Target, a gamma-glutamylcyclotransferase AIG2-like domain-containing protein from an Acidobacteriota bacterium: MPCAHRHTRSPPRTYPGHRRPRNPRAQAWREPELGCDAVRKNRGTPVGRDKVGPRRERLFVYGTLRRGFALHPLLRKLAVRYVGRGKIQGHLYDLGRFPGAVPSSSPQNKITGEVYELSNPDKQLEELDRAEEYHREQPRNSLFVRRLSLVRLENGRRFKAWVYFLPRRPSKARPIHDGDYAKTHPRRF

Starting binder, a nanobody of 125 residues: QVQLVESGGGSVQAGGSLRLSCAASGQISFLFTVGWFRQAPGKEREGVAALNLVFGDPYYADSVKGRFTVSLDNAKNTVYLQMNSLKPEDTALYYCAASLRYVPDWRKASAYQYWGQGTQVTVSA

The site is made of target loops: Leu95 to Phe98, Glu133, His135, Gln138, Asn141 to Leu143, and Leu166 to Lys172. Numbering runs sequentially along each chain, without an antibody scheme. All structures and outcomes here are computed, and none has been tested in the laboratory.

Each variant is compared with the template, the best design so far. Edits are always in the binder. The first template is the starting nanobody, which has no reliable modelled placement on the target.

## Variant 1

What happens with Ser29 to Asp and Phe30 to Tyr in CDR1, plus Phe55 to Leu in CDR2?

Prediction: Affinity stays about the same. Neither design settles into a dependable pose, so there are no contacts to compare. The starting nanobody remains the template.

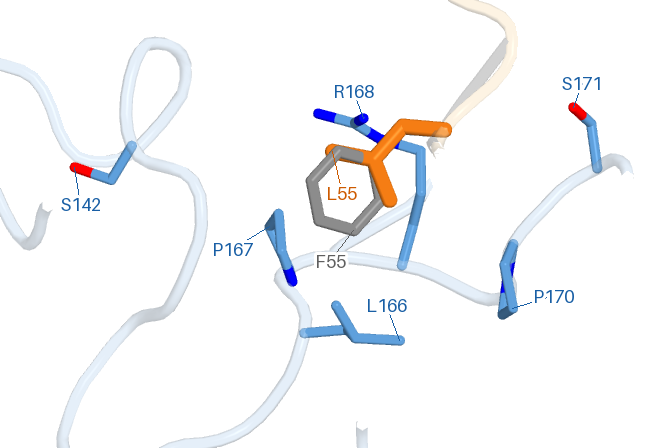
Phe55 to Leu near target Leu166, Arg168 and Pro170, with the old binder laid onto the new pose and, as in all close-ups, the old side chain gray, the new one orange and target residues blue. Each close-up shows one of several predicted models, with close polar atoms joined by dashes; the text goes by what most predictions agree on, which may be fewer bonds.

## Variant 2

How does the binder respond to Phe30 to Gly in CDR1, with Pro104 to Arg and Trp106 to Pro in CDR3?

Prediction: It comes out ahead and becomes the template. A defined pose appears, in which Arg104 forms a salt bridge with target Glu133 and both hydrogen-bonds to and rests against His135. Gly30 only grazes target Arg97, and Pro106 makes no lasting contact. Arginine offers a charge and hydrogen-bond donors that proline lacks, a plausible source of the gain, though the other edits may help by reshaping the loops.

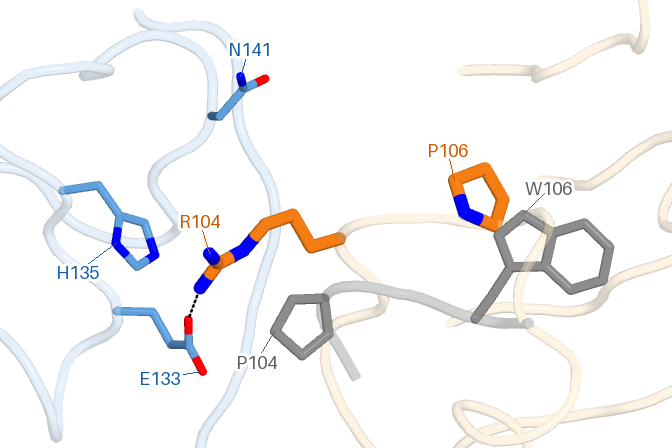
Pro104 to Arg and Trp106 to Pro, with target Glu133, His135 and Asn141.

## Variant 3

What follows from Asn52 to Gln and Phe55 to Leu, both in CDR2?

Prediction: Affinity falls, and the pose becomes uncertain. In the template, Phe55 lies against target Leu166, Arg168 and Pro170, and its backbone hydrogen-bonds to Arg168. Leucine may cover this patch less well than a flat ring. Asn52 has no stable target contact, but lengthening it could also disturb the loop.

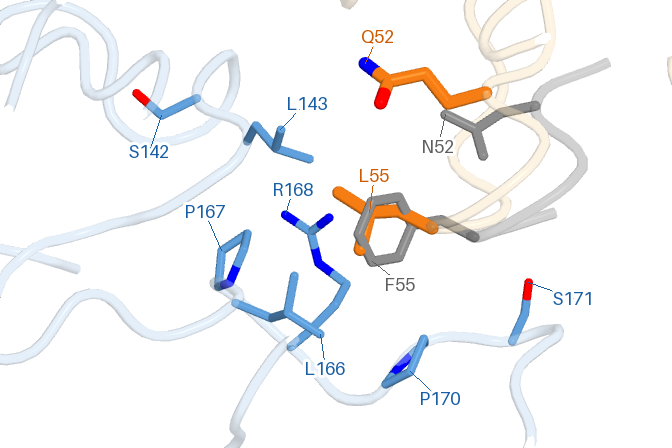
Phe55 to Leu and Asn52 to Gln, with target Leu166, Arg168 and Pro170.

## Variant 4

How do Phe32 to Ile in CDR1 and Phe55 to Tyr fare?

Prediction: The variant is expected to be a weaker binder, with no clear placement. The template's Phe32 sits against target Phe98, a contact that branched isoleucine may reproduce poorly. Tyrosine keeps the ring at 55 but brings a hydroxyl to a largely nonpolar contact. Either edit could be responsible.

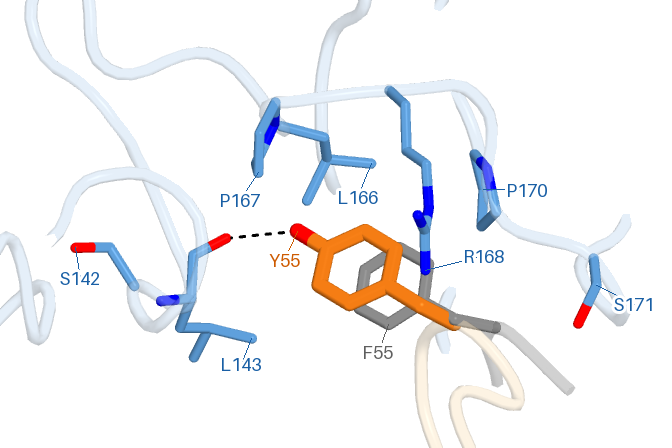
Phe55 to Tyr, with target Leu143, Leu166, Arg168 and Pro170.

## Variant 5

What about Arg101 to Lys and Tyr102 to Leu in CDR3?

Prediction: Affinity is essentially unchanged, and the template stays. The pose shifts. Arg101 leans on target Pro16, whereas Lys101 just brushes Glu133. Tyr102 packs against target Arg19, Glu133 and Leu143 and hydrogen-bonds to the backbone of Asn141. Leu102 instead meets Ser142 and Leu143, with its own backbone bonding to Glu133. This suggests that a nonpolar side chain can serve here without tyrosine's hydroxyl.

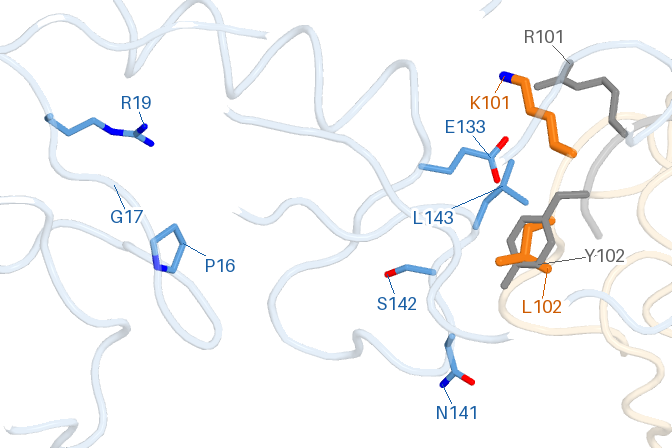
Tyr102 to Leu and Arg101 to Lys, with target Pro16, Glu133, Ser142 and Leu143.

## Variant 6

Where do Phe32 to Pro and Asn52 to Glu lead?

Prediction: They bring a large loss, and the pose is no longer trustworthy. Proline removes the ring that meets target Phe98 and constrains the CDR1 backbone. Glutamate adds charge at a position with no regular target contact, so any harm it does may be indirect.

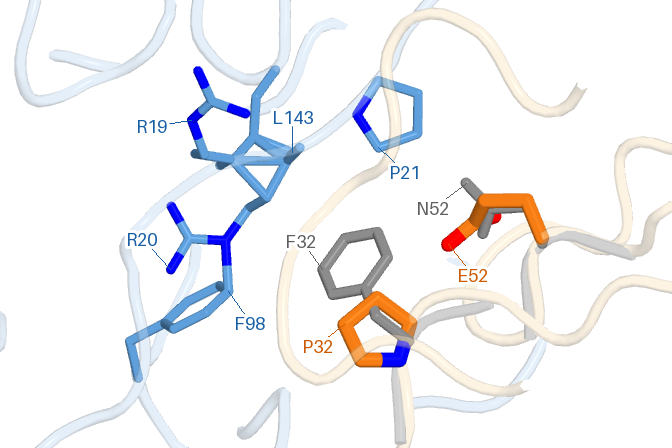
Phe32 to Pro and Asn52 to Glu, laid onto the template's pose near target Phe98 and Leu143.

## Variant 7

What is the effect of Phe55 to Met, Arg101 to Gly and Tyr102 to Arg?

Prediction: Affinity falls steeply, and no convincing pose remains. The rings that meet target Leu166 and Leu143 go at once, as does the side chain touching Pro16. Arginine at 102 may suit the nonpolar Leu143 poorly, and glycine may loosen CDR3, but their effects cannot be separated.

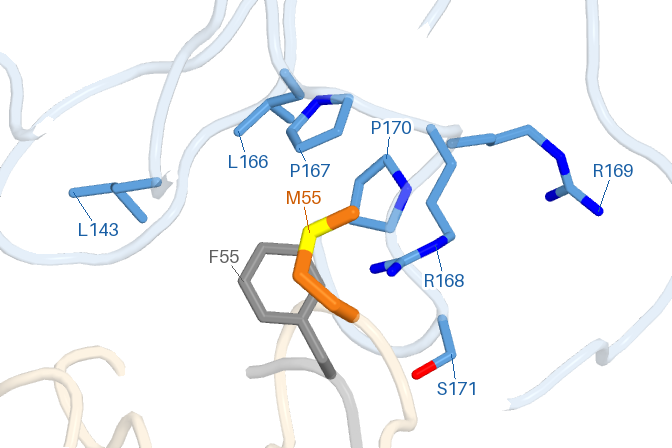
Phe55 to Met, with target Leu166, Arg168 and Pro170.

## Variant 8

How does Phe55 to Tyr do alongside Leu100 to Trp in CDR3?

Prediction: The pair comes out behind, without a secure placement. Leu100 has no consistent target contact in this template, though tryptophan could crowd its neighbours. Tyr55 has now appeared in two losses with different partners, which hints that its hydroxyl fits badly by target Leu166 and Pro170.

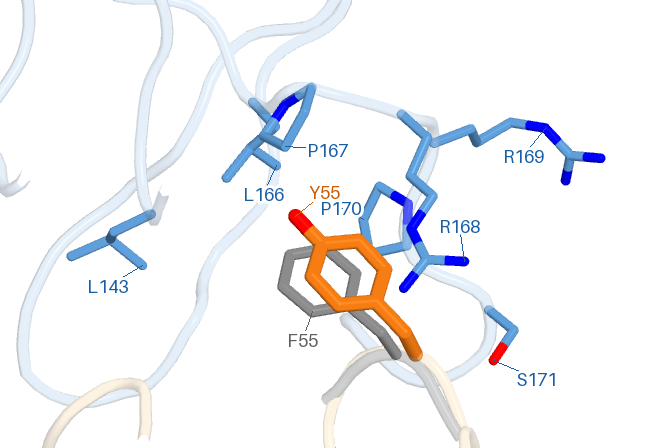
Phe55 to Tyr, with target Leu166, Pro167, Arg168 and Pro170.

## Variant 9

What comes of Leu53 to Glu in CDR2 and Tyr102 to Asp?

Prediction: The edits are expected to reduce affinity greatly, and the pose is unresolved. Leu53 only skims target Lys172, and any attraction between that lysine and the new glutamate does not rescue the variant. Asp102 gives up the ring against target Leu143 and would put a negative charge near Glu133, a likely mismatch.

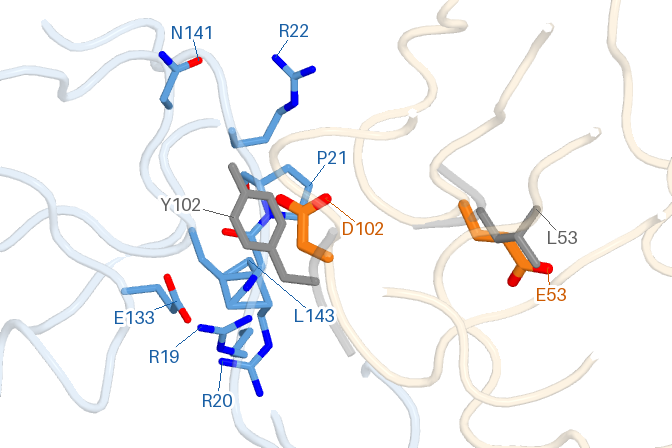
Tyr102 to Asp and Leu53 to Glu, laid onto the template's pose near target Glu133, Asn141 and Leu143.

## Variant 10

How do Phe55 to Val and Arg104 to Ser compare with the template?

Prediction: They finish far behind, with the binder's position in doubt. Valine is probably too short to span target Leu166, Arg168 and Pro170. Serine has neither the charge for the salt bridge to Glu133 nor arginine's reach toward His135.

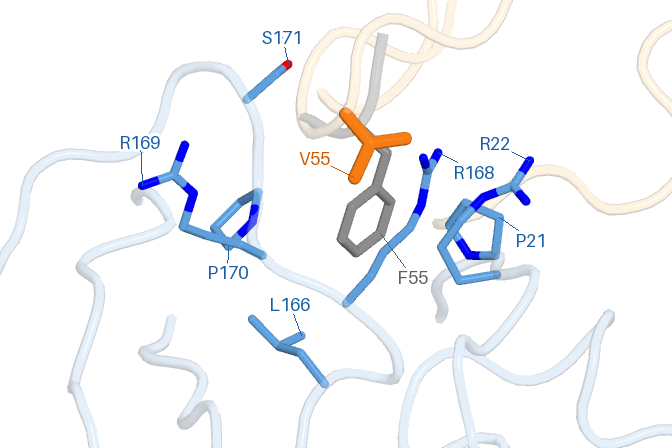
Phe55 to Val, laid onto the template's pose near target Leu166, Arg168 and Pro170.

## Variant 11

What happens with Val54 to Thr in CDR2 and Tyr102 to Phe?

Prediction: Affinity rises, and this variant becomes the template. Thr54 keeps valine's backbone hydrogen bonds to target Ser171. Phe102 lacks the hydroxyl that bonded to the Asn141 backbone and leaves Arg19, but packs against Glu133, Asn141, Ser142 and Leu143. As the pose shifts, binder Arg104 loses its hydrogen bond to His135 and gains one from its backbone to Asn141. Better seating of the ring may explain the gain, although Thr54 could contribute.

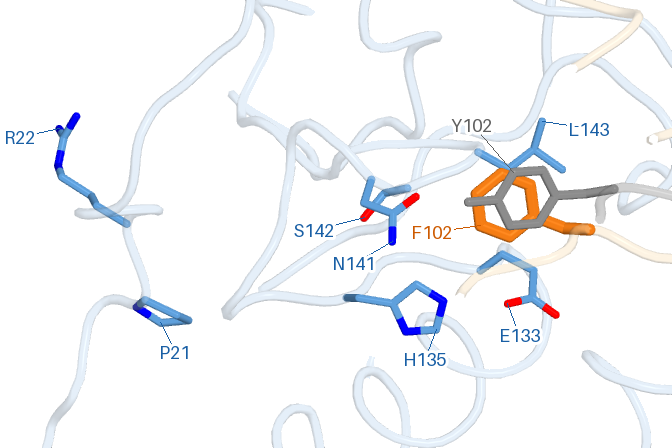
Tyr102 to Phe, with target Glu133, Asn141, Ser142 and Leu143.

## Variant 12

What do Phe55 to Asp and Phe102 to Lys do?

Prediction: They give a much weaker binder that cannot be placed with confidence. In this template, Phe55 lies against target Leu143, Leu166, Pro167, Arg168 and Pro170, and Phe102 also touches Leu143. Charged replacements probably lose this nonpolar packing and are costly to bury, even with the oppositely charged Arg168 and Glu133 nearby.

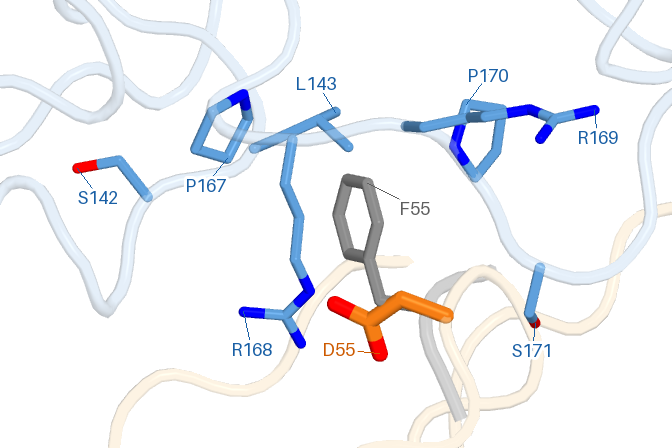
Phe55 to Asp, laid onto the template's pose near target Leu143, Pro167, Arg168 and Pro170.

## Variant 13

How does the design fare with Phe32 to Met and Asn52 to Ser?

Prediction: There is a large gain, and both edits pass into the template. Met32 touches target Phe98 and Leu143, just as Phe32 does, and Ser52, like Asn52, makes no lasting target contact. Elsewhere, the backbone of binder Leu53 gains a hydrogen bond to target Ser171, and Arg104 recovers its bond to His135. Flexible methionine and smaller serine may let the loops settle better, but the contacts at the edited positions do not explain the size of the gain.

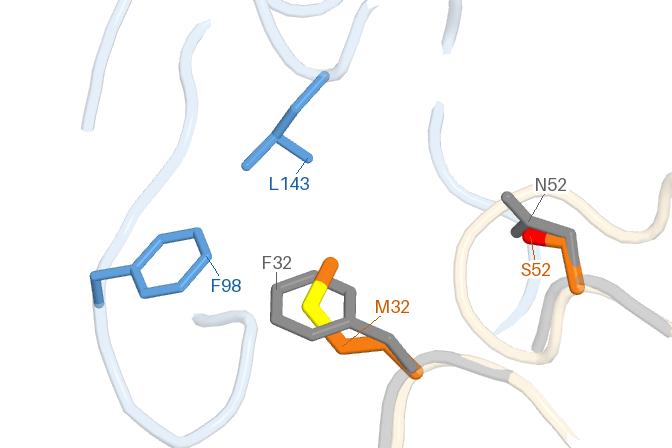
Phe32 to Met and Asn52 to Ser near target Phe98 and Leu143, with the old binder laid onto the new pose.

## Variant 14

What results from Asp57 to Glu in CDR2, Phe102 to His and Arg104 to Gly?

Prediction: Affinity drops sharply, and the pose moves. Glu57 preserves the salt bridge to target Arg168 and also packs against it. His102 hydrogen-bonds to the Asn141 backbone, but of phenylalanine's packing it keeps only Leu143. Arg104 bonds to target His135, Gln138 and Asn141, whereas Gly104 scarcely reaches Asn141. The binder's framework Asn74 also parts from target Lys172. The depleted CDR3 contacts seem the likeliest cause.

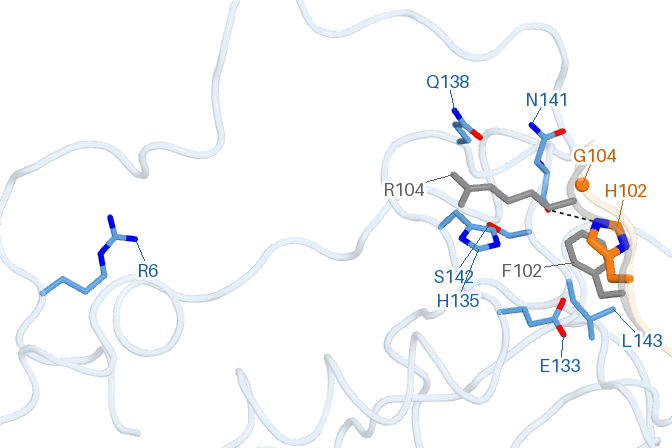
Phe102 to His and Arg104 to Gly, with target His135, Gln138, Asn141 and Leu143.

## Variant 15

What about Phe55 to Val together with Arg104 to Asn?

Prediction: The variant comes out well behind and has no dependable pose. Valine offers less surface to target Leu143, Leu166, Pro167 and Arg168. Asparagine can form hydrogen bonds, but is probably too short to engage His135 and Gln138 as arginine does.

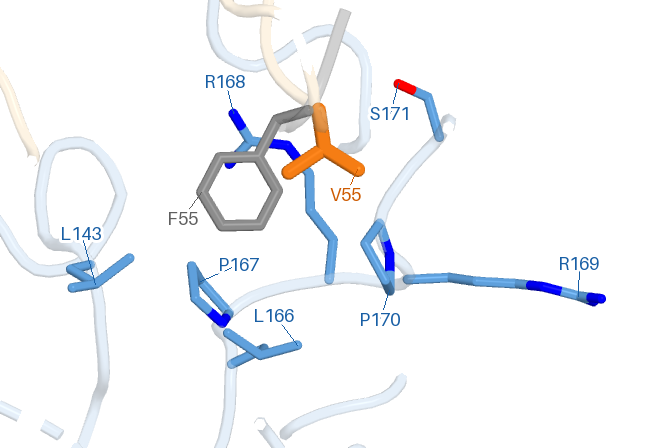
Phe55 to Val, laid onto the template's pose near target Leu143, Leu166, Pro167 and Arg168.

## Variant 16

How do Phe55 to Pro and Tyr59 to His in CDR2 work with Arg104 to Lys?

Prediction: The result is a heavy loss and an uncertain placement. Proline removes the aromatic ring and may distort the stretch that bonds to target Ser171. Tyr59 has no persistent target contact to lose. Lysine keeps the charge at 104, but lacks the flat guanidinium group that suits His135 and Gln138.

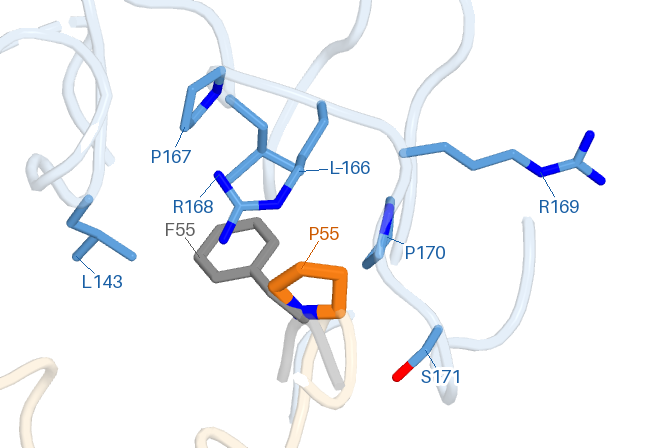
Phe55 to Pro, laid onto the template's pose near target Leu143, Leu166, Arg168 and Ser171.

## Variant 17

What follows from Leu100 to Ser and Arg104 to Glu?

Prediction: Affinity falls a long way, and no firm pose emerges. In this template, Leu100 rests on target Arg97 and hydrogen-bonds to it through its backbone. Serine could keep that bond but little of the packing. Glu104 replaces hydrogen-bond donors with a negative group, which Glu133 may repel.

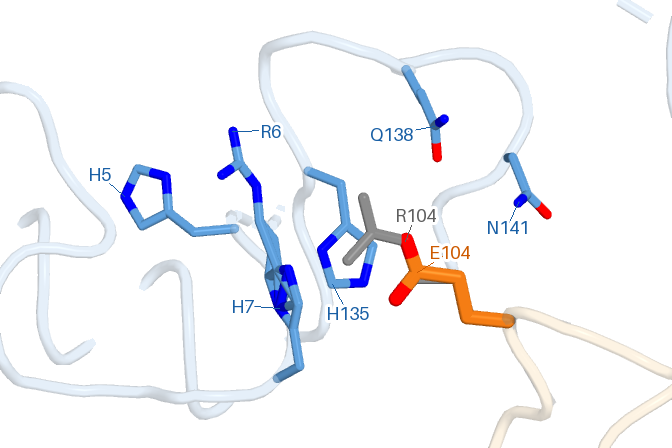
Arg104 to Glu, laid onto the template's pose near target His135, Gln138 and Asn141.

## Variant 18

What is the effect of Phe55 to Tyr, Gly56 to Phe in CDR2 and Arg104 to Lys?

Prediction: A far weaker binder is expected, again without a reliable placement, so the template stays. Gly56 lightly touches target Ser171, and a bulky ring might crowd this turn. Tyr55 and Lys104 each appear in earlier losses, so even these close substitutes look suspect, though neither is tested alone.

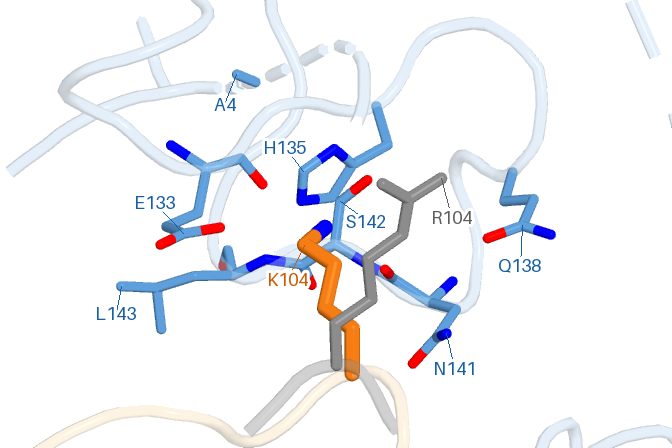
Arg104 to Lys, laid onto the template's pose near target His135, Gln138 and Asn141.

## The final design

The best design overall is variant 13: QVQLVESGGGSVQAGGSLRLSCAASGQISGLMTVGWFRQAPGKEREGVAALSLTFGDPYYADSVKGRFTVSLDNAKNTVYLQMNSLKPEDTALYYCAASLRFVRDPRKASAYQYWGQGTQVTVSA

It carries Phe30 to Gly, Phe32 to Met, Asn52 to Ser, Val54 to Thr, Tyr102 to Phe, Pro104 to Arg and Trp106 to Pro. It comes out far ahead of the start in the prediction, with a confidently modelled interface.

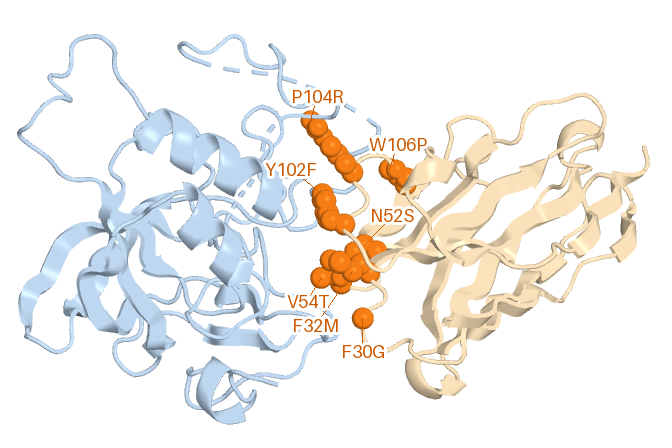
The whole final complex, with the target pale blue, the binder pale orange and side chains that differ from the start as orange spheres.

## What this target wants

The predictions favor nonpolar side chains around target Leu143. Binder Met32 meets it and Phe98, Phe55 extends across Leu166, Pro167 and Arg168, and Phe102 covers Glu133, Asn141 and Ser142. Leucine also appears tolerable at 102.

Beside this core, they favor arginine at binder position 104 for hydrogen bonds to target His135 and Gln138, an acidic residue at 57 opposite Arg168, and leucine at 100 against Arg97. The backbones of binder Leu53 and Thr54 hold target Ser171, while framework Leu72 and Asn74 rest on Lys172. Small residues at 52 and 56 may help preserve the shape of CDR2.

The predictions argue against charge at 102, proline at 32, and replacing Phe55 or Arg104, even with tyrosine or lysine. Because every variant combines edits, these preferences are inferred from recurring patterns and contacts.